Mutating a nanobody against a HicA family toxin

The starting design was a 121-residue nanobody (VHH) that sat with all three CDRs and part of its framework against a HicA family addiction module toxin from Nostocales. The structures and binding effects here were all computed, not measured, and may be mistaken.

Target: MPKLPRITAKEAEKLLLDAGFIQIRSKGSHRVYRLAEIRVVIPFHPGKILHPKIIRQVIAAIQPAENDIINDDISSDDSDELTNE

Starting nanobody: QVQLVESGGALVQPGGSLRLSCAASGFAVRTATMRWYRQAPGKEREWVAGILPKGGYTSYEDSVEGRFTISRDDARNTVYLQMNSLKPEDTAVYYCAALRISSSGRILNYWGQGTQVTVSS

Predicted structure:
Amino acid sequence: MPKLPRITAKEAEKLLLDAGFIQIRSKGSHRVYRLAEIRVVIPFHPGKILHPKIIRQVIAAIQPAENDIINDDISSDDSDELTNE
Amino acid sequence: QVQLVESGGALVQPGGSLRLSCAASGFAVRTATMRWYRQAPGKEREWVAGILPKGGYTSYEDSVEGRFTISRDDARNTVYLQMNSLKPEDTAVYYCAALRISSSGRILNYWGQGTQVTVSS
Repeated sequence: MPKLPRITAKEAEKLLLDAGFIQIRSKGSHRVYRLAEIRVVIPFHPGKILHPKIIRQVIAAIQPAENDIINDDISSDDSDELTNE
Repeated sequence: QVQLVESGGALVQPGGSLRLSCAASGFAVRTATMRWYRQAPGKEREWVAGILPKGGYTSYEDSVEGRFTISRDDARNTVYLQMNSLKPEDTAVYYCAALRISSSGRILNYWGQGTQVTVSS
């Protein structure tokens, strides 16, 4: 099973905005993002890593389930640990 | 390994059209959030359009919506940006970008080299 990235609310927001989501409302510490039929709710607590359930929802919103694609990670070792440059 | 190569940038007159291409290698475009950005001289790079993996939902920056269309050809592993009704304000270097999450949980952002679009009379 792929590991989840450990991200804060601000990092998750950046991922969603980069994927084309827009913020449609904010209430208290929660912000709601939408793209088409997809909605993601992020609790904004400064500096805290998001709960894994929220991280999964963010990742699912921007990356397909593994079974829906041609597997481009064909090795048992994922050595693609290169950062964006 | 991973490579994004943009092409199609040119000099065009206002009102003209261009189609940019972004050929990807090292991963399947349908597995990534594919995006176009642009950077005009003296300005910060700005997001223009995006297309989500599988399902193909698209989104656009307000100033280009209705004029630009992002699309994806999974068989050719290529992403396109069709730009219609071009304005001088669209003059910029256009970049293709890919967002992937690795199996080890790393957030991976890949960028192409850019292709110049110039809109002037």

Numbering runs sequentially along each chain, without an antibody scheme. Binder residues R35, Y37 and W47 gathered around D18 on a target helix, while T33 and L99 touched that helix at A19 and L15. CDR2 lay against target L35, A36 and I38 through Y57, and against target I62, Q63 and P64 through P53. In CDR3, I101 rested on target P5, I59 and Q63, and S103 paired its backbone with that of target K3.

The first step was R30L, at a CDR1 arginine with no lasting target contact. Its predicted effect on binding was roughly neutral, so the starting design was kept. The leucine found no steady partner either, which probably explains the indifference.

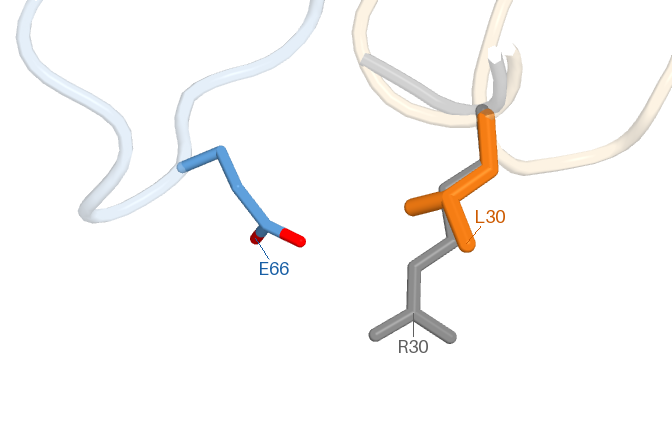
R30L near target E66, with the old side chain in gray, the new one in orange and the target in blue. Each close-up shows one of several predicted models, with close polar atoms joined by dashes; the description keeps to bonds found in a majority of the models.

Next came N109D, at a CDR3 asparagine that also lacked a steady contact. What it did, basically, was boost predicted binding, and this became the best design so far. The aspartate did not engage the target, although binder Y57 now touched and hydrogen-bonded to target E37. The contacts give no direct explanation for the gain.

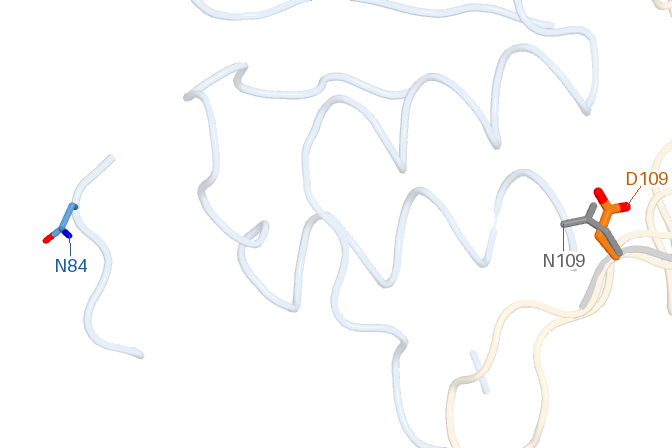
N109D, shown with target N84.

S59D and L99F were then tried together. The CDR2 serine had touched target G20 and L35, while the CDR3 leucine lay on target L15 and made a backbone hydrogen bond to Q63. Predicted binding worsened sharply, and no reliable complex emerged. A poorly hydrated charge or an oversized ring could have been responsible, but this step could not separate them.

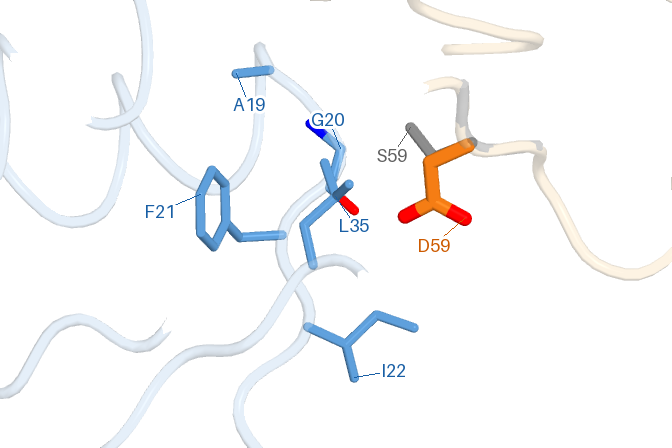
S59D overlaid on the earlier pose, with target A19, G20, F21, I22 and L35.

S59Q changed only that serine beside target G20 and L35. When it was introduced into the best design so far, computed binding declined. Glutamine kept both neighbors, but binder Y57 came away from target I38, so the longer side chain may have disturbed nearby CDR2 packing.

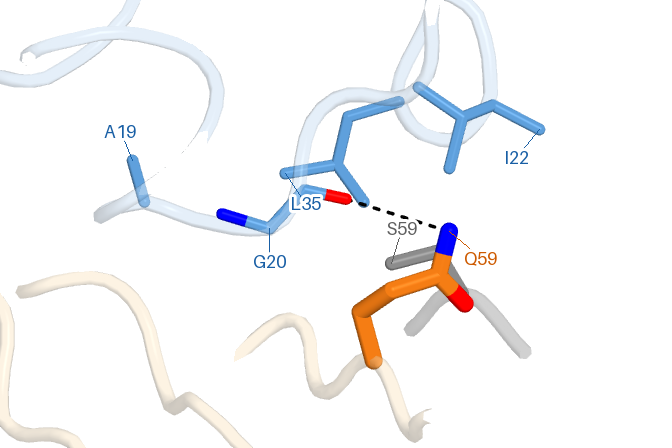
S59Q beside target A19, G20, I22 and L35.

G105L replaced a CDR3 glycine that only grazed target K3, L4 and P5. The variant was predicted to be less able to bind. Leucine reached target P2 and L4, but the nanobody shifted: its I101 traded target P5 for I62, and its Y57 lost target E37. Making room for the side chain apparently cost more than the added contact returned.

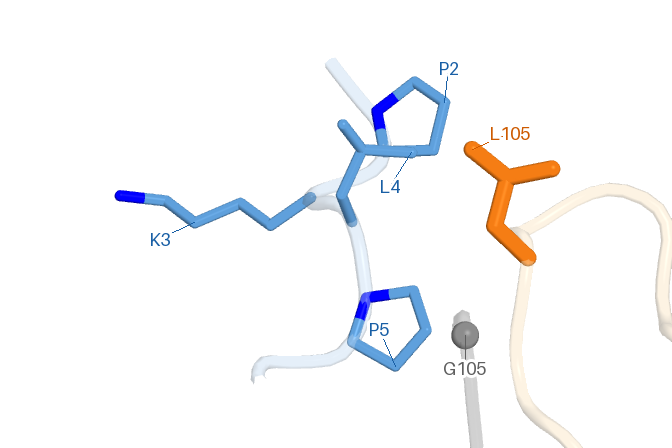
G105L with target P2, K3, L4 and P5.

The next step combined T58V, at a CDR2 threonine with no persistent contact, and G105S, at the same lightly touching glycine. The modelled consequence for complex formation was a loss. Valine stayed out of the interface, serine met target L4, and binder Y57 lost target E37 and I38. Either mutation could have unsettled the loops.

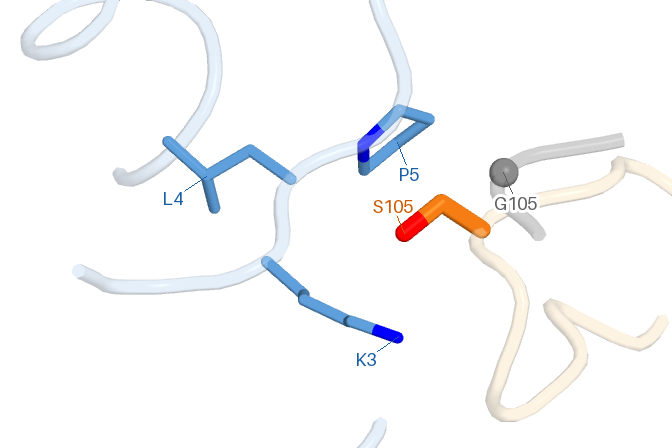
G105S with target K3, L4 and P5, the old binder overlaid on the new pose.

P53Q altered the CDR2 proline lying against target I62, Q63 and P64. The computed verdict was unfavorable. Glutamine held on to Q63 alone, and binder W47 stopped packing against target D18. The compact, rigid ring probably fitted this surface better than a flexible polar chain.

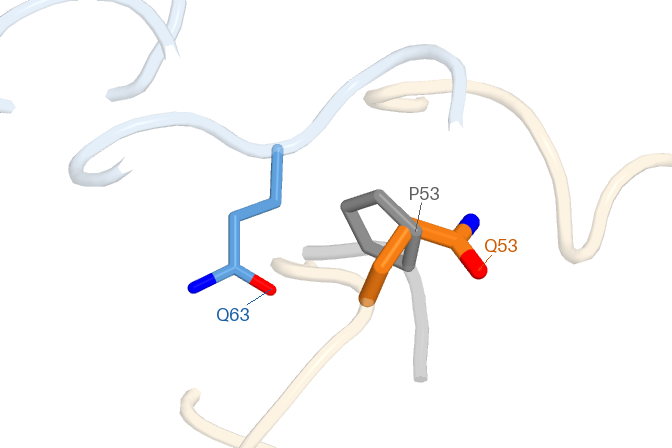
P53Q with target Q63, the old binder overlaid on the new pose.

R35G and L99P together replaced the CDR1 arginine on target D18 and the leucine on target L15. The pair greatly reduced predicted binding, leaving no trustworthy placement. Glycine removes a side chain entirely, and proline restricts the backbone and removes its amide hydrogen, so either could have done serious damage.

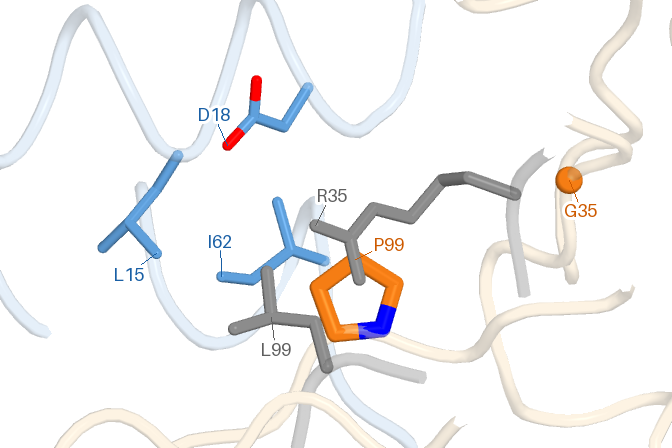
R35G and L99P with target L15, D18 and I62.

R35K put a different positive residue in place of the arginine against target D18. Binding worsened in the prediction. Lysine still touched D18, so the contacts alone do not explain it. Arginine's flat guanidinium group may offer a carboxylate better hydrogen-bonding geometry than lysine's amine does.

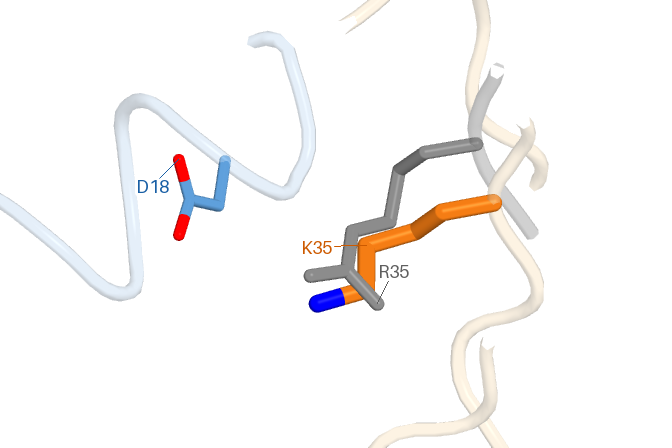
R35K beside target D18.

P53W and G105D followed, changing the proline on target I62 through P64 and the glycine skimming target K3 through P5. With both in the best design so far, expected binding fell steeply, and the nanobody could not be placed with confidence. Both added bulk close to the target, so crowding is plausible at either site.

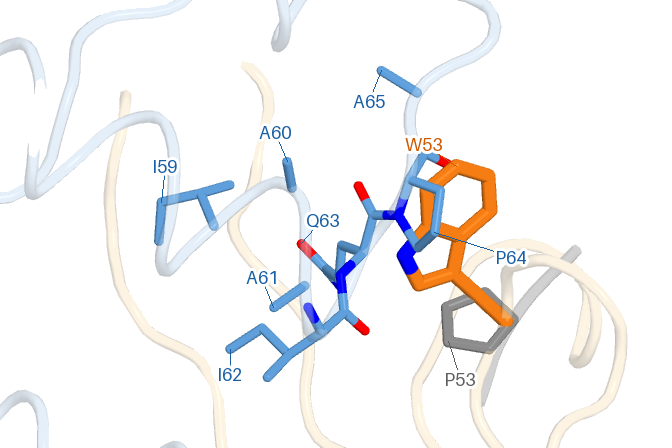
P53W overlaid on the earlier pose, with target I59 through A65.

I101A shortened the CDR3 isoleucine resting on target P5, I59 and Q63. The variant was predicted to be far less able to bind, and no convincing complex was found. Alanine's single methyl group probably could not span those residues, leaving the loop without a hydrophobic anchor.

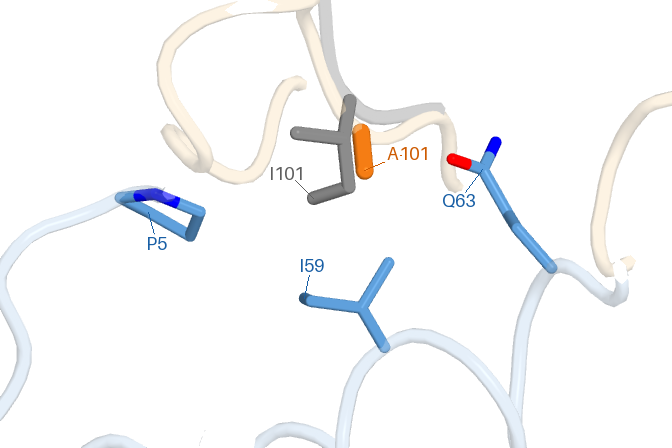
I101A overlaid on the earlier pose, with target P5, I59 and Q63.

K54S, at a CDR2 lysine that just brushed target P64, was paired with G105Q at the glycine by the target's N-terminus. The computed consequence was a large loss of binding, with no dependable bound arrangement. Trouble from glutamine would fit the other replacements of this glycine, but neither mutation was tested alone.

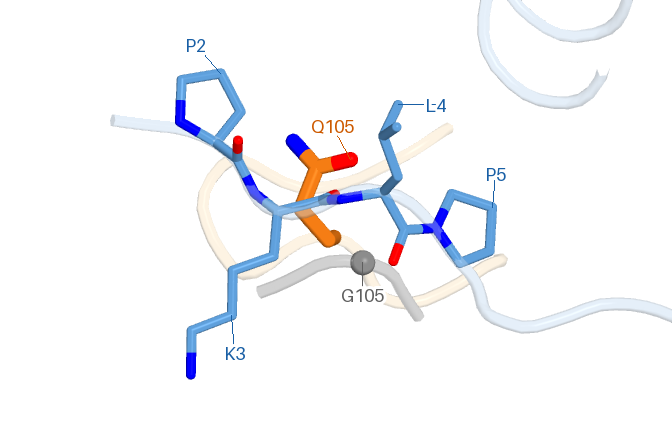
G105Q overlaid on the earlier pose, with target P2, K3, L4 and P5.

L99F was then made on its own, at the leucine whose side chain lay on target L15 and whose backbone bonded to target Q63. The predicted effect was strongly unfavorable, and the nanobody had no well-defined position. Phenylalanine is also hydrophobic, so the problem was probably the size and shape of its rigid ring. This mutation was enough to account for the earlier loss alongside S59D, leaving the aspartate's own effect unknown.

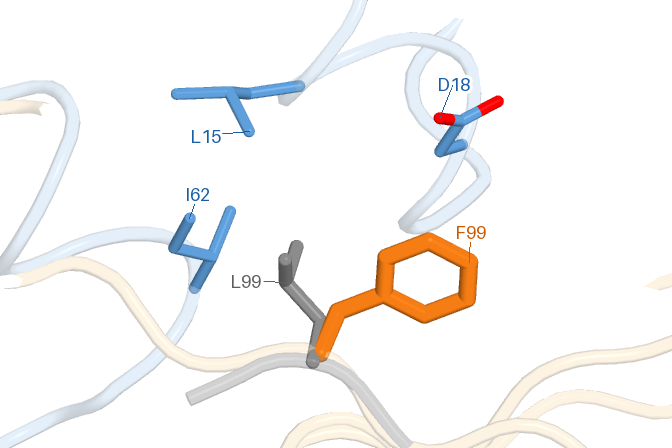
L99F overlaid on the earlier pose, with target L15, D18 and I62.

T33V changed a CDR1 threonine that touched target A19 and hydrogen-bonded to the backbone of target I62. It boosted predicted binding and joined N109D in the best design so far. Valine gave up the hydrogen bond but packed against both A19 and I62, while binder Y57 drew away from target L35. Threonine and valine have nearly the same shape, so a methyl group likely suited this nonpolar spot between two helices better than a hydroxyl did.

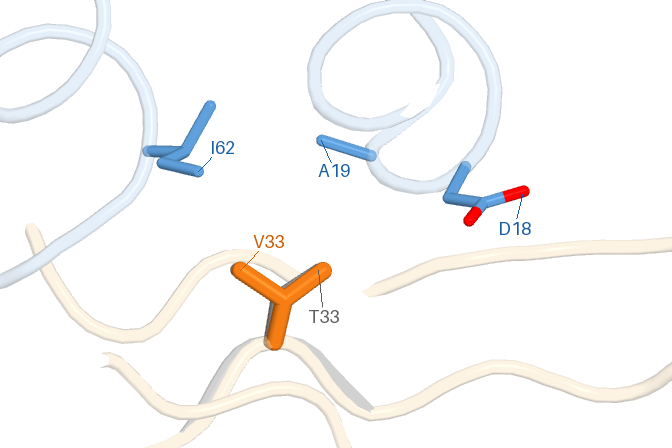
T33V with target D18, A19 and I62, the old binder overlaid on the new pose.

Y57I and R100Y came together. The CDR2 tyrosine had been lying on target A36 and I38, and the CDR3 arginine had formed a salt bridge with target D72. Modelled binding improved, and both mutations were carried forward. The nanobody shifted, with I57 now against target L35, Y100 against target Q63, and K54 reaching target E66. An exposed salt bridge often contributes little, so the new packing may have outweighed its loss, but the gain cannot be assigned to either mutation alone.

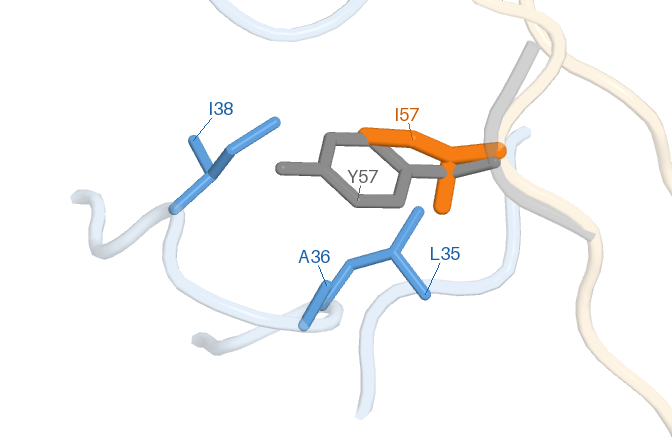
Y57I with target L35, A36 and I38, the old binder overlaid on the new pose.

L99F was tried in this updated design, where the leucine still rested on target L15. When it was introduced, predicted binding declined drastically, again without a credible complex. The shifted nanobody apparently had no more room for the ring than before.

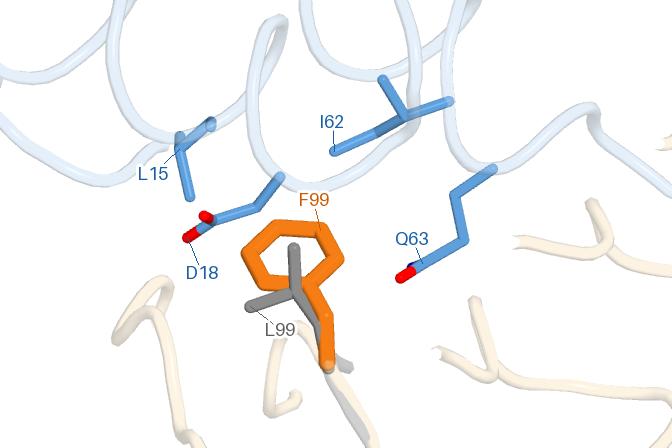
L99F overlaid on the preceding design's pose, with target L15, D18, I62 and Q63.

I57L swapped the isoleucine on target L35 for its isomer. The variant was expected to be about as able to bind, so isoleucine stayed. Leucine kept L35 and added target A36 without a clear benefit, which suggests that this site tolerates either branching pattern.

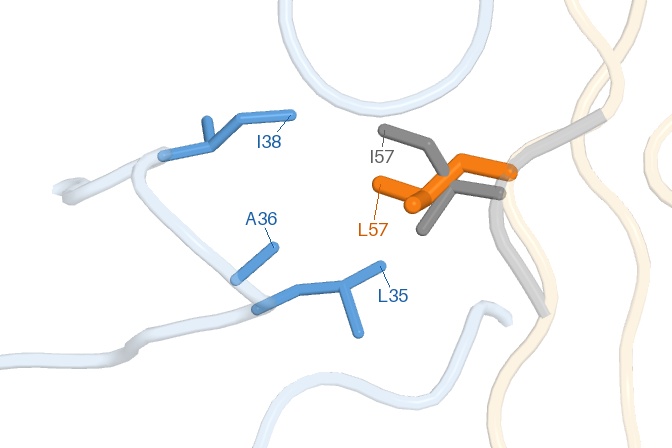
I57L beside target L35, A36 and I38.

I101L made the same swap in CDR3, where isoleucine sat on target P5 and I59 and made a backbone hydrogen bond to target Q63. The modelled result was a loss of binding. Leucine still touched P5 and I59, but the hydrogen bond was gone and the nanobody moved, its K54 leaving target E66 and its Y100 leaving target Q63. Taken with I101A, this suggests that the position needs both isoleucine's bulk and its branch close to the backbone.

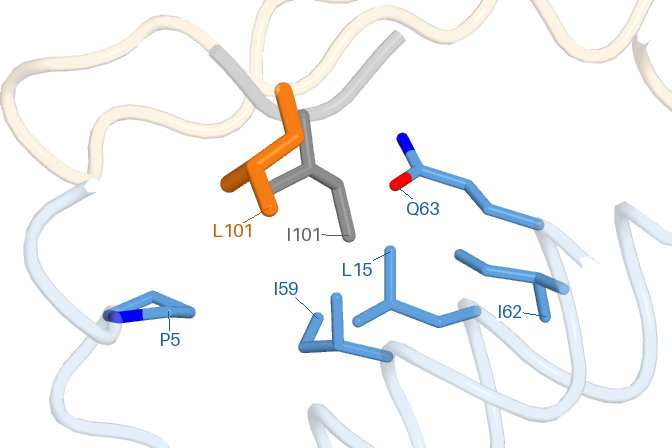
I101L with target P5, L15, I59, I62 and Q63.

The best design overall carried T33V, Y57I, R100Y and N109D. It ranked far above the starting design in predicted binding, and its interface was modelled with confidence.

Final nanobody: QVQLVESGGALVQPGGSLRLSCAASGFAVRTAVMRWYRQAPGKEREWVAGILPKGGITSYEDSVEGRFTISRDDARNTVYLQMNSLKPEDTAVYYCAALYISSSGRILDYWGQGTQVTVSS

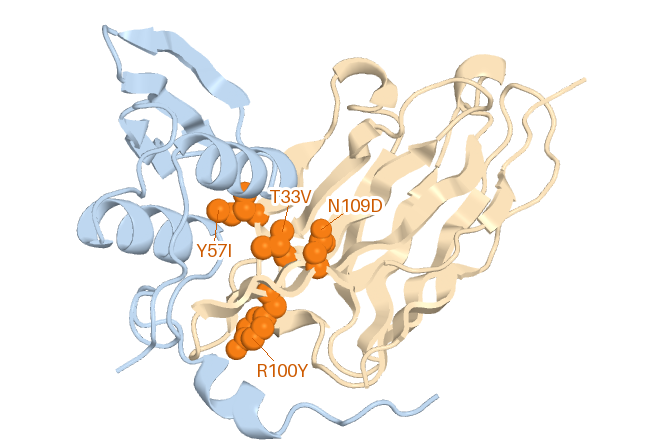
The whole final complex, with the target in pale blue, the binder in pale orange and the side chains that differ from the start as orange spheres.

For this target, the predictions favor closely fitted aliphatic side chains on the patch formed by target P5, L15, A19, I59 and I62. On the binder, that means valine at 33, leucine at 99 and isoleucine at 101, with I107 alongside. They favor arginine over lysine at binder position 35, forming a salt bridge to target D18 while framework Y37 and W47 hydrogen-bond to the same residue, although Y37, W47 and I107 were never varied. In CDR2, they favor proline at 53 against target Q63, a small serine at 59, and either isoleucine or leucine at 57 against target L35, a choice tested only together with Y100 on target Q63. In CDR3, they favor glycine at 105, which joined S103 in backbone pairing with target K3 in the final model. Binder D109 was also preferred, though for no clear reason, since it ended up near the like charge of target D18. The changes they argue against are an aromatic ring at 99, a smaller or differently branched residue at 101, glutamine at 53 or 59, and an added side chain at 105.